# An antibody Fv against ribosomal protein uL29

The binder covers a largely helical surface of large ribosomal subunit protein uL29 from Bacteroidales, where charged and nonpolar side chains lie beside a short loop and the C-terminal tail. All structures and binding effects here come from computation rather than experiment.

Target: MKIKEVRELSTKELVERMDAEMSSLDQKQINHSISPLDNPAAMKEQRRTIARLKTVLRQRELNNE

Starting design and first lead: VH: QVQLVQSGAEVKKPGASVKVSCKASGYTSTGDFIHWVRQAPGQGLEWMGRISFKDGTTKYAPRLQDRVTMTRDTSTSTVYMELSSLRSEDTAVYYCARVVYDEDGLRYSDFYWGQGTTVTVSS VL: DVVMTQSPLSLPVTLGQPASISCKSSQSVLYKFLPNRLNWFQQRPGQSPRRLIYKASNLDSGVPDRFSGSGSGTDFTLKISRVEAEDVGVYYCMQNLDLPYTFGQGTRLEIK

This is the structural model for those sequences.
């Protein structure tokens, strides 16, 4: 998920998406321990998406937006 | 000091379009978005949408999304709001607004508004 | 859309007396760990709006401490402890939790 797509979300949607992405990543980490190498690039991109979501959410809280 | 300076008043006929500008000046410590809000005569405030000054990402109010377009020009620190297919009910004062950091460098923010642009739609 | 409903719509007040404005939202503006996404704006006659309060109870910079905000979830109140002549104007609540952002219909404060 690109930073531009993240900026389109409401603050509520940011929290909803962040929770969903974190839950999905937890499941992928479990599956990776069972079948290593399945989606290493997908997990890396998902961690970047979570970081972008957290960054935008923090900016909105700091700016009271 | 931070200022939002809007373009001058407009008189339009039904079916035309209007493009209002909003130029930011002053300090560069600002929030992510510039918002557009309108106020019909004797009426309340209606949020129209927002644009990220950083990358041009937009979100519009569903009532207006078919008719409104927001753009930005980073070289002039200016955003634009264009409303098409004007109707008499679009007669309003149009405001741009943004979050601005406190002068003393605290992380507290103020929400600053432009002076408003009167758009009159009449036959 | 989250509907914001203010009461009263017209509020005549005697100088030096307190004033209180209610704002109710059709959906909670408190979501999970986030603070209440509820703002109060003041619009003096002939002027642009000015934000007074954000996150339900935090005063913006330069706002007199006779203004206060309270409430949570769906019910919010703006209070002025002692009304001054400069407080004449229209007061709006606004939620910024969910898009589109929505305003209350406004409360016009007048001096009796």
């Amino acid at each position: 998920m690109k930073i531009k797509e993240v900026r389109e979300l409401s603050t509520k949607e940011l929290v909803e998406r962040m929770d969903a992405e974190m839950s999905s990543l937890d499941q992928k980490q479990i599956n990776h321990s069972i079948s290593p190498l399945d989606n290493p690039a997908a997990m890396k991109e998902q961690r970047r998406t979570i970081a972008r979501l957290k960054t935008v959410l923090r900016q909105r809280e700091l700016n009271n937006e | 000091q931070v200022q939002l300076v809007q373009s001058g008043a407009e008189v339009k006929k039904p079916g035309a379009s209007v493009k209002v500008s909003c130029k930011a000046s002053g300090y560069t410590s600002t929030g992510d978005f510039i918002h557009w809000v309108r106020q019909a005569p004797g009426q309340g405030l209606e949020w129209m949408g927002r644009i990220s000054f950083k990358d041009g990402t937009t979100k519009y109010a569903p009532r207006l999304q078919d008719r409104v377009t927001m753009t930005r020009d980073t070289s002039t620190s200016t955003v634009y709001m264009e409303l098409s297919s004007l109707r008499s009910e679009d007669t309003a004062v149009y405001y741009c607004a943004r979050v601005v950091y406190d002068e003393d460098g605290l992380r507290y923010s103020d929400f600053y508004w432009g002076q408003g642009t009167t758009v009159t739609v009449s036959s | 859309d989250v509907v914001m409903t203010q009461s009263p719509l017209s509020l005549p007040v005697t100088l030096g007396q307190p004033a209180s404005i209610s704002c109710k939202s059709s959906q909670s503006v408190l979501y999970k760990f986030l603070p209440n996404r509820l703002n109060w704006f003041q619009q003096r006659p002939g002027q642009s709006p000015r934000r007074l309060i954000y996150k339900a109870s935090n005063l913006d910079s330069g706002v007199p401490d006779r203004f206060s905000g309270s409430g949570s979830g769906t019910d919010f109140t703006l209070k002025i402890s002692r009304v001054e002549a400069e407080d004449v104007g229209v007061y709006y609540c606004m939620q910024n939790l969910d898009l589109p952002y929505t305003f209350g219909q406004g409360t016009r404060l007048e001096i009796k």

H: and L: mark the binder's heavy and light chains, each numbered sequentially. Unprefixed residues belong to the target.

## The short loop and its neighbors

Problem 1. H:Phe33 grazes Arg7, Arg60 and Glu65, while H:Ser52 grazes Arg7. L:Asp98 hydrogen-bonds to Ser10 and touches Lys12, near the like-charged Glu13. What does H:Phe33Thr + H:Ser52Asn + L:Asp98Glu do?

Solution. It is predicted to diminish binding, so the starting design stays. No reliable binding geometry emerges to explain why.

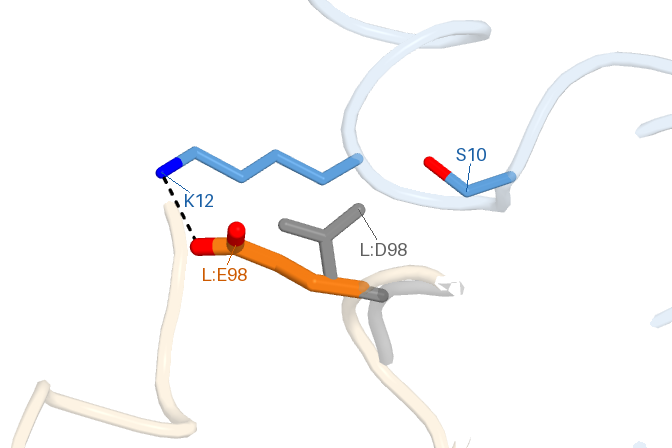
L:Asp98Glu beside Ser10 and Lys12, with the old side chain gray, the new one orange and target residues blue. Dashes in these pictures mark polar contacts in a single prediction; the discussion ignores those that don't recur across predictions.

Problem 2. L:Leu99 rests against Ser10. What if the same heavy-chain pair comes as H:Phe33Thr + H:Ser52Asn + L:Leu99Phe?

Solution. This better predicted binder becomes the current lead. H:Thr33 hydrogen-bonds to Glu65, H:Asn52 still grazes Arg7, and L:Phe99 covers both Leu9 and Ser10. The broader ring may suit the loop, though the contrast with design 1 could also reflect keeping L:Asp98.

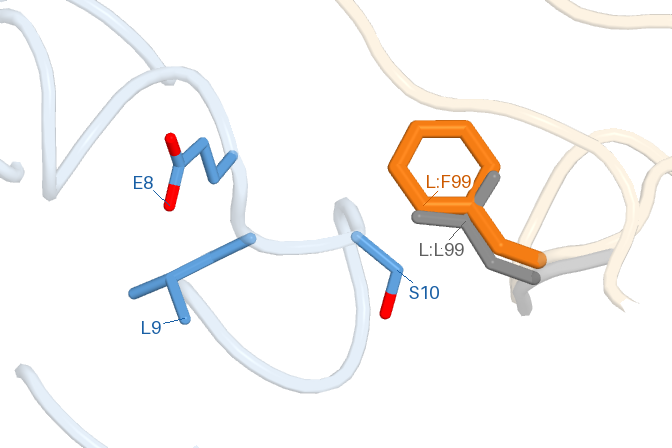
L:Leu99Phe with Glu8, Leu9 and Ser10.

Problem 3. H:Arg50 hydrogen-bonds to the Arg7 backbone near Arg60, L:Tyr31 lies across Lys12, Val15 and Glu16, and L:Asp98 bonds to Ser10. How does H:Arg50Glu + L:Tyr31Ile + L:Asp98Asn fare?

Solution. It is a far poorer predicted binder, with no dependable placement. Losing the aromatic ring or hydrogen bonds may outweigh any relief of charge repulsion.

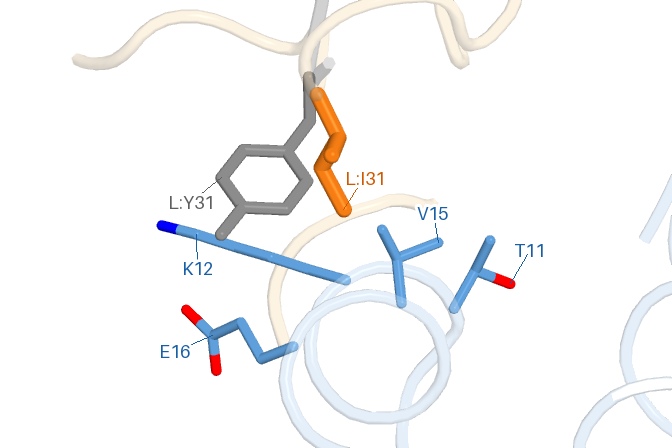
L:Tyr31Ile overlaid on the lead's pose, with Lys12, Val15 and Glu16.

## The C-terminal tail

Problem 4. H:Ser109 and L:Tyr101 hydrogen-bond to the backbones of Asn63 and Glu65, respectively. What follows from H:Ser109Asn + L:Tyr101His?

Solution. The pair is predicted to boost binding and is carried forward. Neither new residue holds a steady target contact, although H:Asp55 now packs against Arg7 and L:Arg37 against Thr11. The contacts at the substituted sites do not explain the gain.

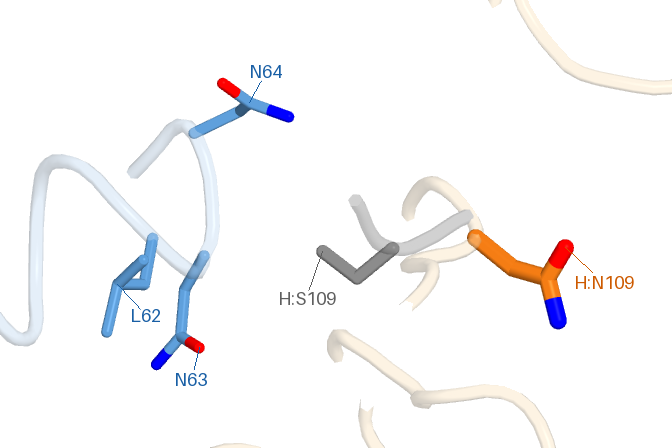
H:Ser109Asn with Leu62, Asn63 and Asn64.

## The helices under the light chain

Problem 5. L:Arg37 touches Thr11, forms a salt bridge with Glu61 and bonds to the Glu65 backbone. L:Tyr31 covers the helix around Val15. Where does L:Tyr31Gln + L:Arg37Asn rank?

Solution. It is a much poorer predicted binder than the current lead. Its contacts are uncertain, but neutral amides plausibly replace neither a broad ring nor a positive charge.

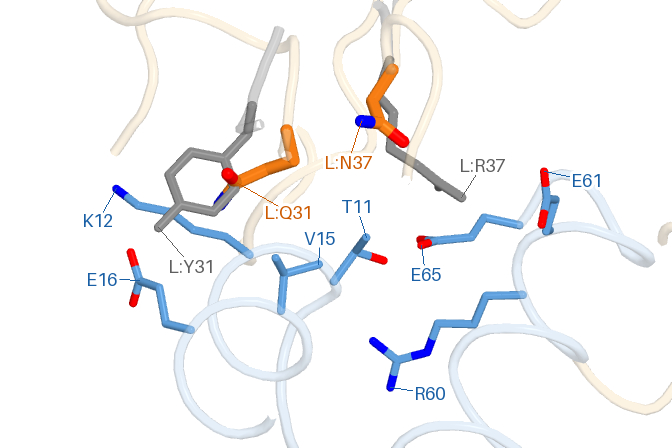
L:Tyr31Gln + L:Arg37Asn with Thr11, Val15, Glu61 and Glu65.

Problem 6. L:Leu34 sits against Thr11 and Val15, and L:Asp98 bonds to Serine 10. What comes of L:Leu34Asn + L:Asp98Glu?

Solution. The substitutions are predicted to diminish binding sharply, leaving no trustworthy pose. Asparagine may suit nonpolar Val15 badly, and the longer glutamate, also present in design 1, may misplace the bond to Ser10.

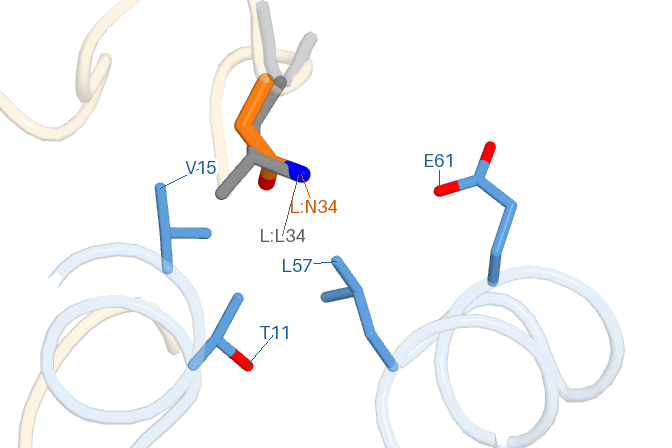
L:Leu34Asn with Thr11, Val15, Leu57 and Glu61.

Problem 7. L:Arg37 and L:Lys55 both pair with Glu61, and the lysine also bonds to Asn64. How does the interface respond to L:Arg37Asn + L:Lys55Ser?

Solution. A far poorer predicted binder results. It cannot be placed with confidence, but stripping Glu61 of both positive partners is a likely cause.

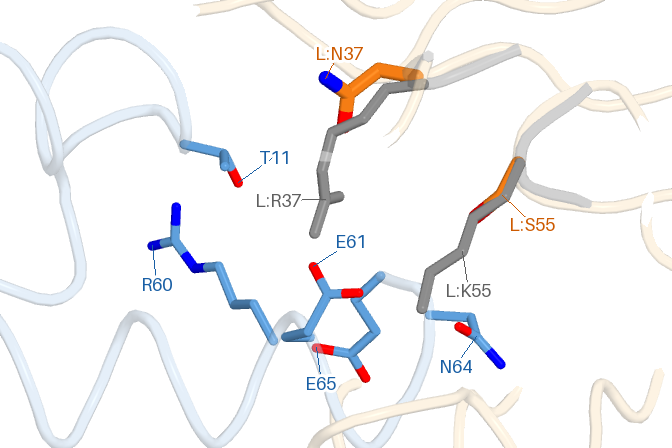
L:Arg37Asn + L:Lys55Ser overlaid on the lead's pose, with Glu61 and Asn64.

Problem 8. H:Thr33 now only brushes Glu65, while L:Tyr31 still spans Lys12, Val15 and Glu16. What about H:Thr33Pro + L:Tyr31Asn?

Solution. This is predicted to diminish binding greatly, and no pose is convincing. Proline may strain CDR-H1, but every replacement of L:Tyr31 accompanies a large drop, suggesting that the ring matters.

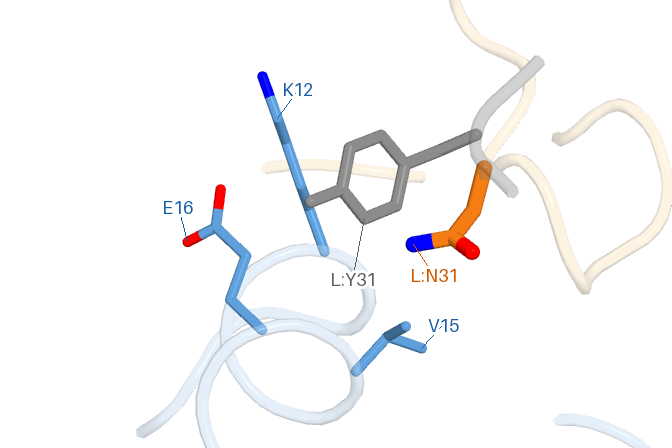
L:Tyr31Asn overlaid on the lead's pose, with Lys12, Val15 and Glu16.

Problem 9. H:Thr57 touches Lys4, and L:Leu34 meets Thr11 and Val15. Which way does H:Thr57Val + L:Leu34Pro go?

Solution. It is a poorer predicted binder, so design 4 remains the current lead. H:Val57 adds contact with Arg7, but L:Pro34 has no stable partner and L:Phe33 loses Met18 and Leu57. Proline may reshape CDR-L1, pulling its neighbor off this nonpolar patch.

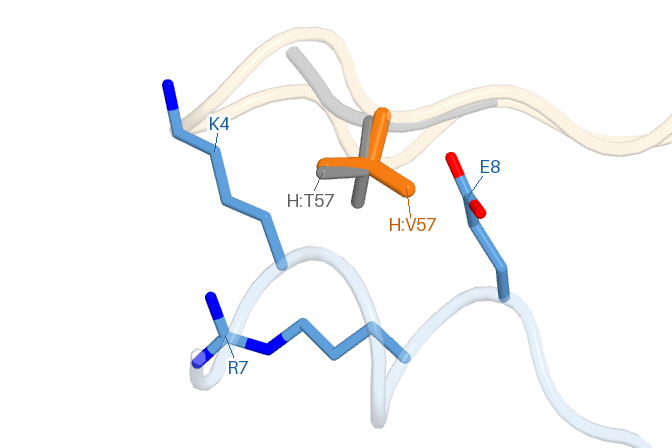
H:Thr57Val with Lys4, Arg7 and Glu8.

## Glu61 and the surrounding contacts

Problem 10. L:Arg37 reaches Thr11, Glu61 and Glu65, while L:Asn96 only skims Thr11, Asn64 and Glu65. What does L:Arg37Lys + L:Asn96Tyr do?

Solution. It is predicted to boost binding and becomes the current lead. L:Lys37 keeps the Glu61 salt bridge, L:Tyr96 leans on Glu65, and H:Asn109 engages Asn63 and Asn64, although L:Lys55 loses its bonds. Retained charge plus extra packing on the tail may explain the gain.

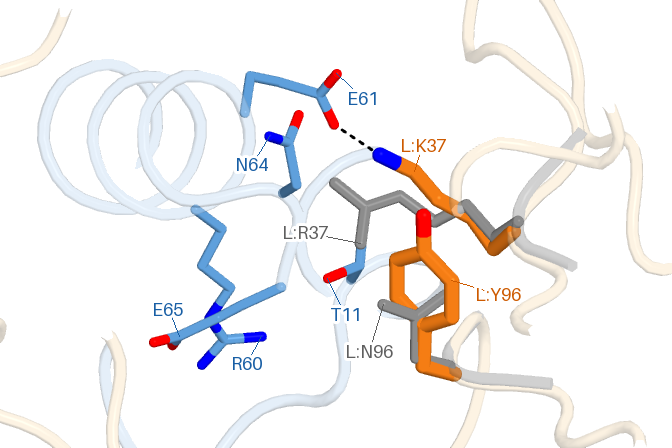
L:Arg37Lys + L:Asn96Tyr with Thr11, Glu61, Asn64 and Glu65.

Problem 11. L:Lys32 touches Val15 and pairs with Asp19, L:Lys37 pairs with Glu61, and framework residue L:Tyr54 rests on Asn64. How does L:Lys32Met + L:Lys37Ser + L:Tyr54Arg compare?

Solution. It is a much poorer predicted binder. L:Met32 touches Val15 and Asp19, L:Ser37 makes no lasting contact, and L:Arg54 hardly meets Asn64. Losing the salt bridges to these acidic residues probably contributes.

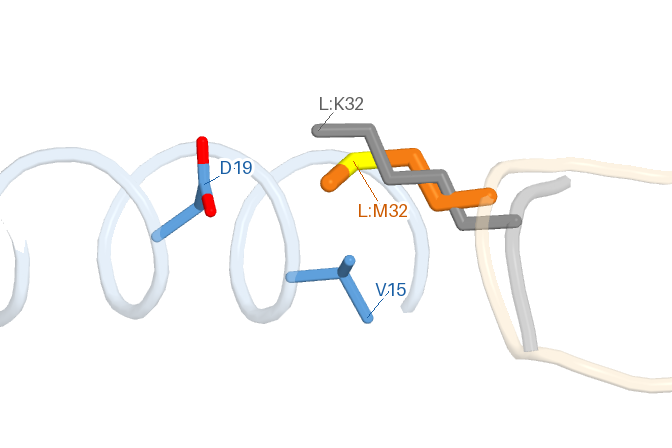
L:Lys32Met with Val15 and Asp19.

## The loop, tail and helix edges

Problem 12. H:Asn109 contacts Leu62 through Asn64, L:Lys37 pairs with Glu61, and L:Phe99 covers Leu9 and Ser10. What happens with H:Asn109Ser + L:Lys37Ser + L:Phe99Arg?

Solution. Together they are predicted to diminish binding steeply. Without a credible pose, the cost cannot be divided among tail contacts, charge pairing and loop packing.

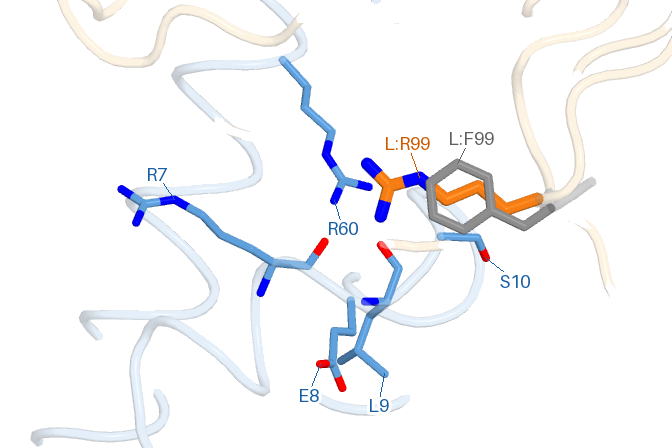
L:Phe99Arg overlaid on the lead's pose, with Arg7, Leu9, Ser10 and Arg60.

Problem 13. H:Thr33 brushes Glu65, and L:Phe99 lies over Leu9 and Ser10. What is the effect of H:Thr33Ser + L:Phe99Leu?

Solution. The design is a far poorer predicted binder. H:Ser33 still brushes Glu65, but L:Leu99 misses Leu9 and L:Asp98 loses its Ser10 bond. Alongside design 2, this suggests that the loop favors phenylalanine, though neither design isolates it.

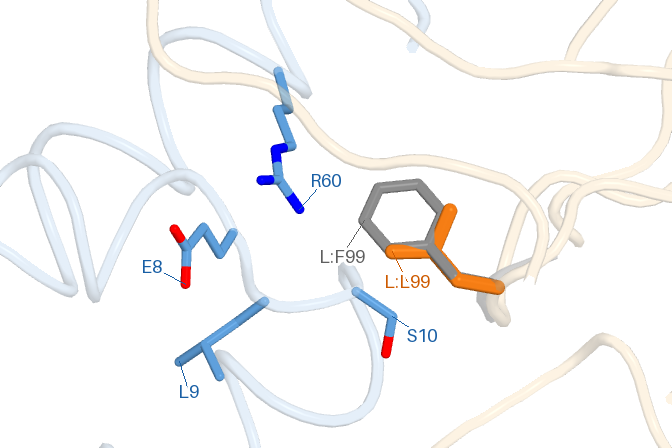
L:Phe99Leu with Leu9 and Ser10.

Problem 14. H:Val99 packs against Asn63 and Glu65, and L:Phe33 against Val15, Met18 and Leu57. Where does H:Val99Asn + L:Phe33Val land?

Solution. The pair is predicted to diminish binding greatly. H:Asn99 bonds to the Asn63 backbone, but H:Asn109 loses its hold and L:Val33 has no steady contact. New hydrogen bonds apparently cannot repay these losses.

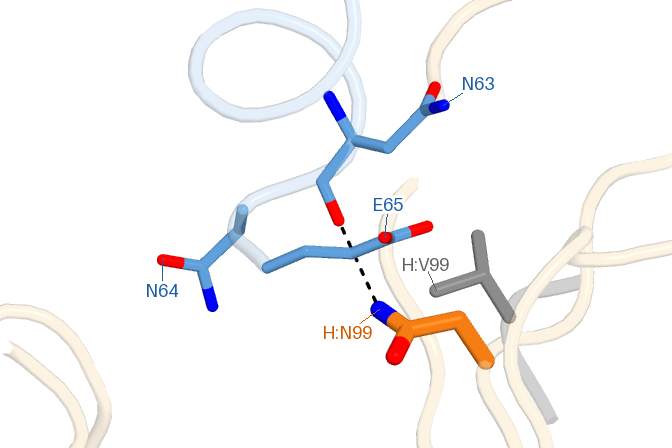
H:Val99Asn with Asn63, Asn64 and Glu65.

Problem 15. H:Thr57 touches Lys4, and L:Lys37 pairs with Glu61. How does H:Thr57Ser + L:Lys37Val fare?

Solution. It is a poorer predicted binder and is set aside. H:Ser57 keeps the Lys4 contact, whereas L:Val37 no longer engages the target, so the missing salt bridge is the likelier cause.

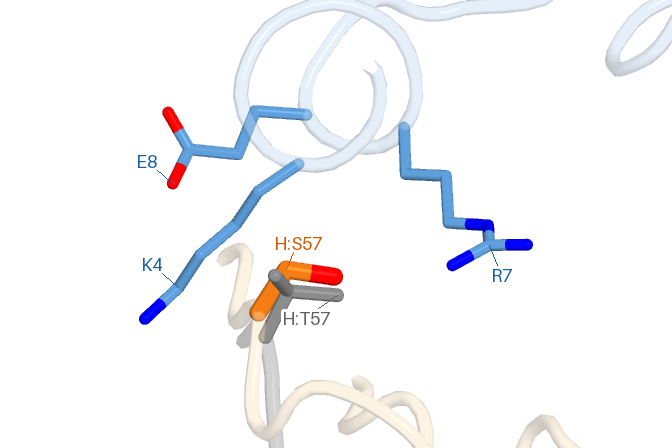
H:Thr57Ser with Lys4, Arg7 and Glu8.

## The whole interface

Design 10 ranks highest and is a far better predicted binder than the start, with moderate confidence in its modelled interface. It carries H:Phe33Thr + H:Ser52Asn + H:Ser109Asn + L:Arg37Lys + L:Asn96Tyr + L:Leu99Phe + L:Tyr101His.

Final design: VH: QVQLVQSGAEVKKPGASVKVSCKASGYTSTGDTIHWVRQAPGQGLEWMGRINFKDGTTKYAPRLQDRVTMTRDTSTSTVYMELSSLRSEDTAVYYCARVVYDEDGLRYNDFYWGQGTTVTVSS VL: DVVMTQSPLSLPVTLGQPASISCKSSQSVLYKFLPNKLNWFQQRPGQSPRRLIYKASNLDSGVPDRFSGSGSGTDFTLKISRVEAEDVGVYYCMQYLDFPHTFGQGTRLEIK

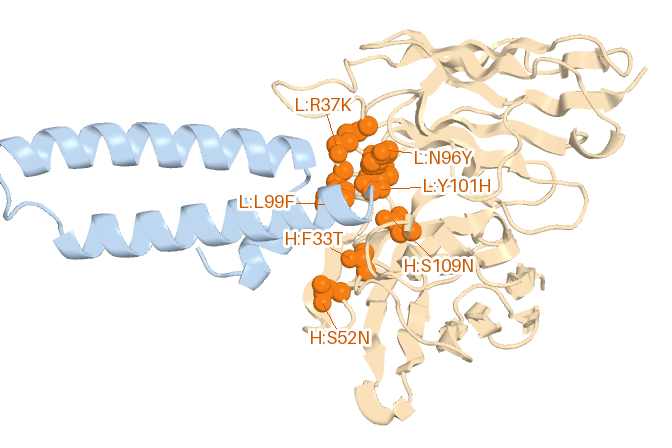
The final complex, with the target pale blue, the binder pale orange and side chains that differ from the start as orange spheres.

Because substitutions always come in groups, each preference is an inference. The predictions favor aromatic cover from L:Tyr31 and L:Phe33 around Val15, L:Phe99 over Leu9 and Ser10, and L:Tyr96 against Glu65, supported by nonpolar L:Leu34 and H:Val99. They also favor positive charges at L:Lys37 and L:Lys32, facing Glu61 and Asp19, and short hydrogen-bonding side chains at L:Asp98 and H:Asn109, facing the loop and tail. They argue against shrinking those rings, leaving Glu61 without a positive partner, lengthening L:Asp98, or replacing L:Leu34 with proline or a polar residue.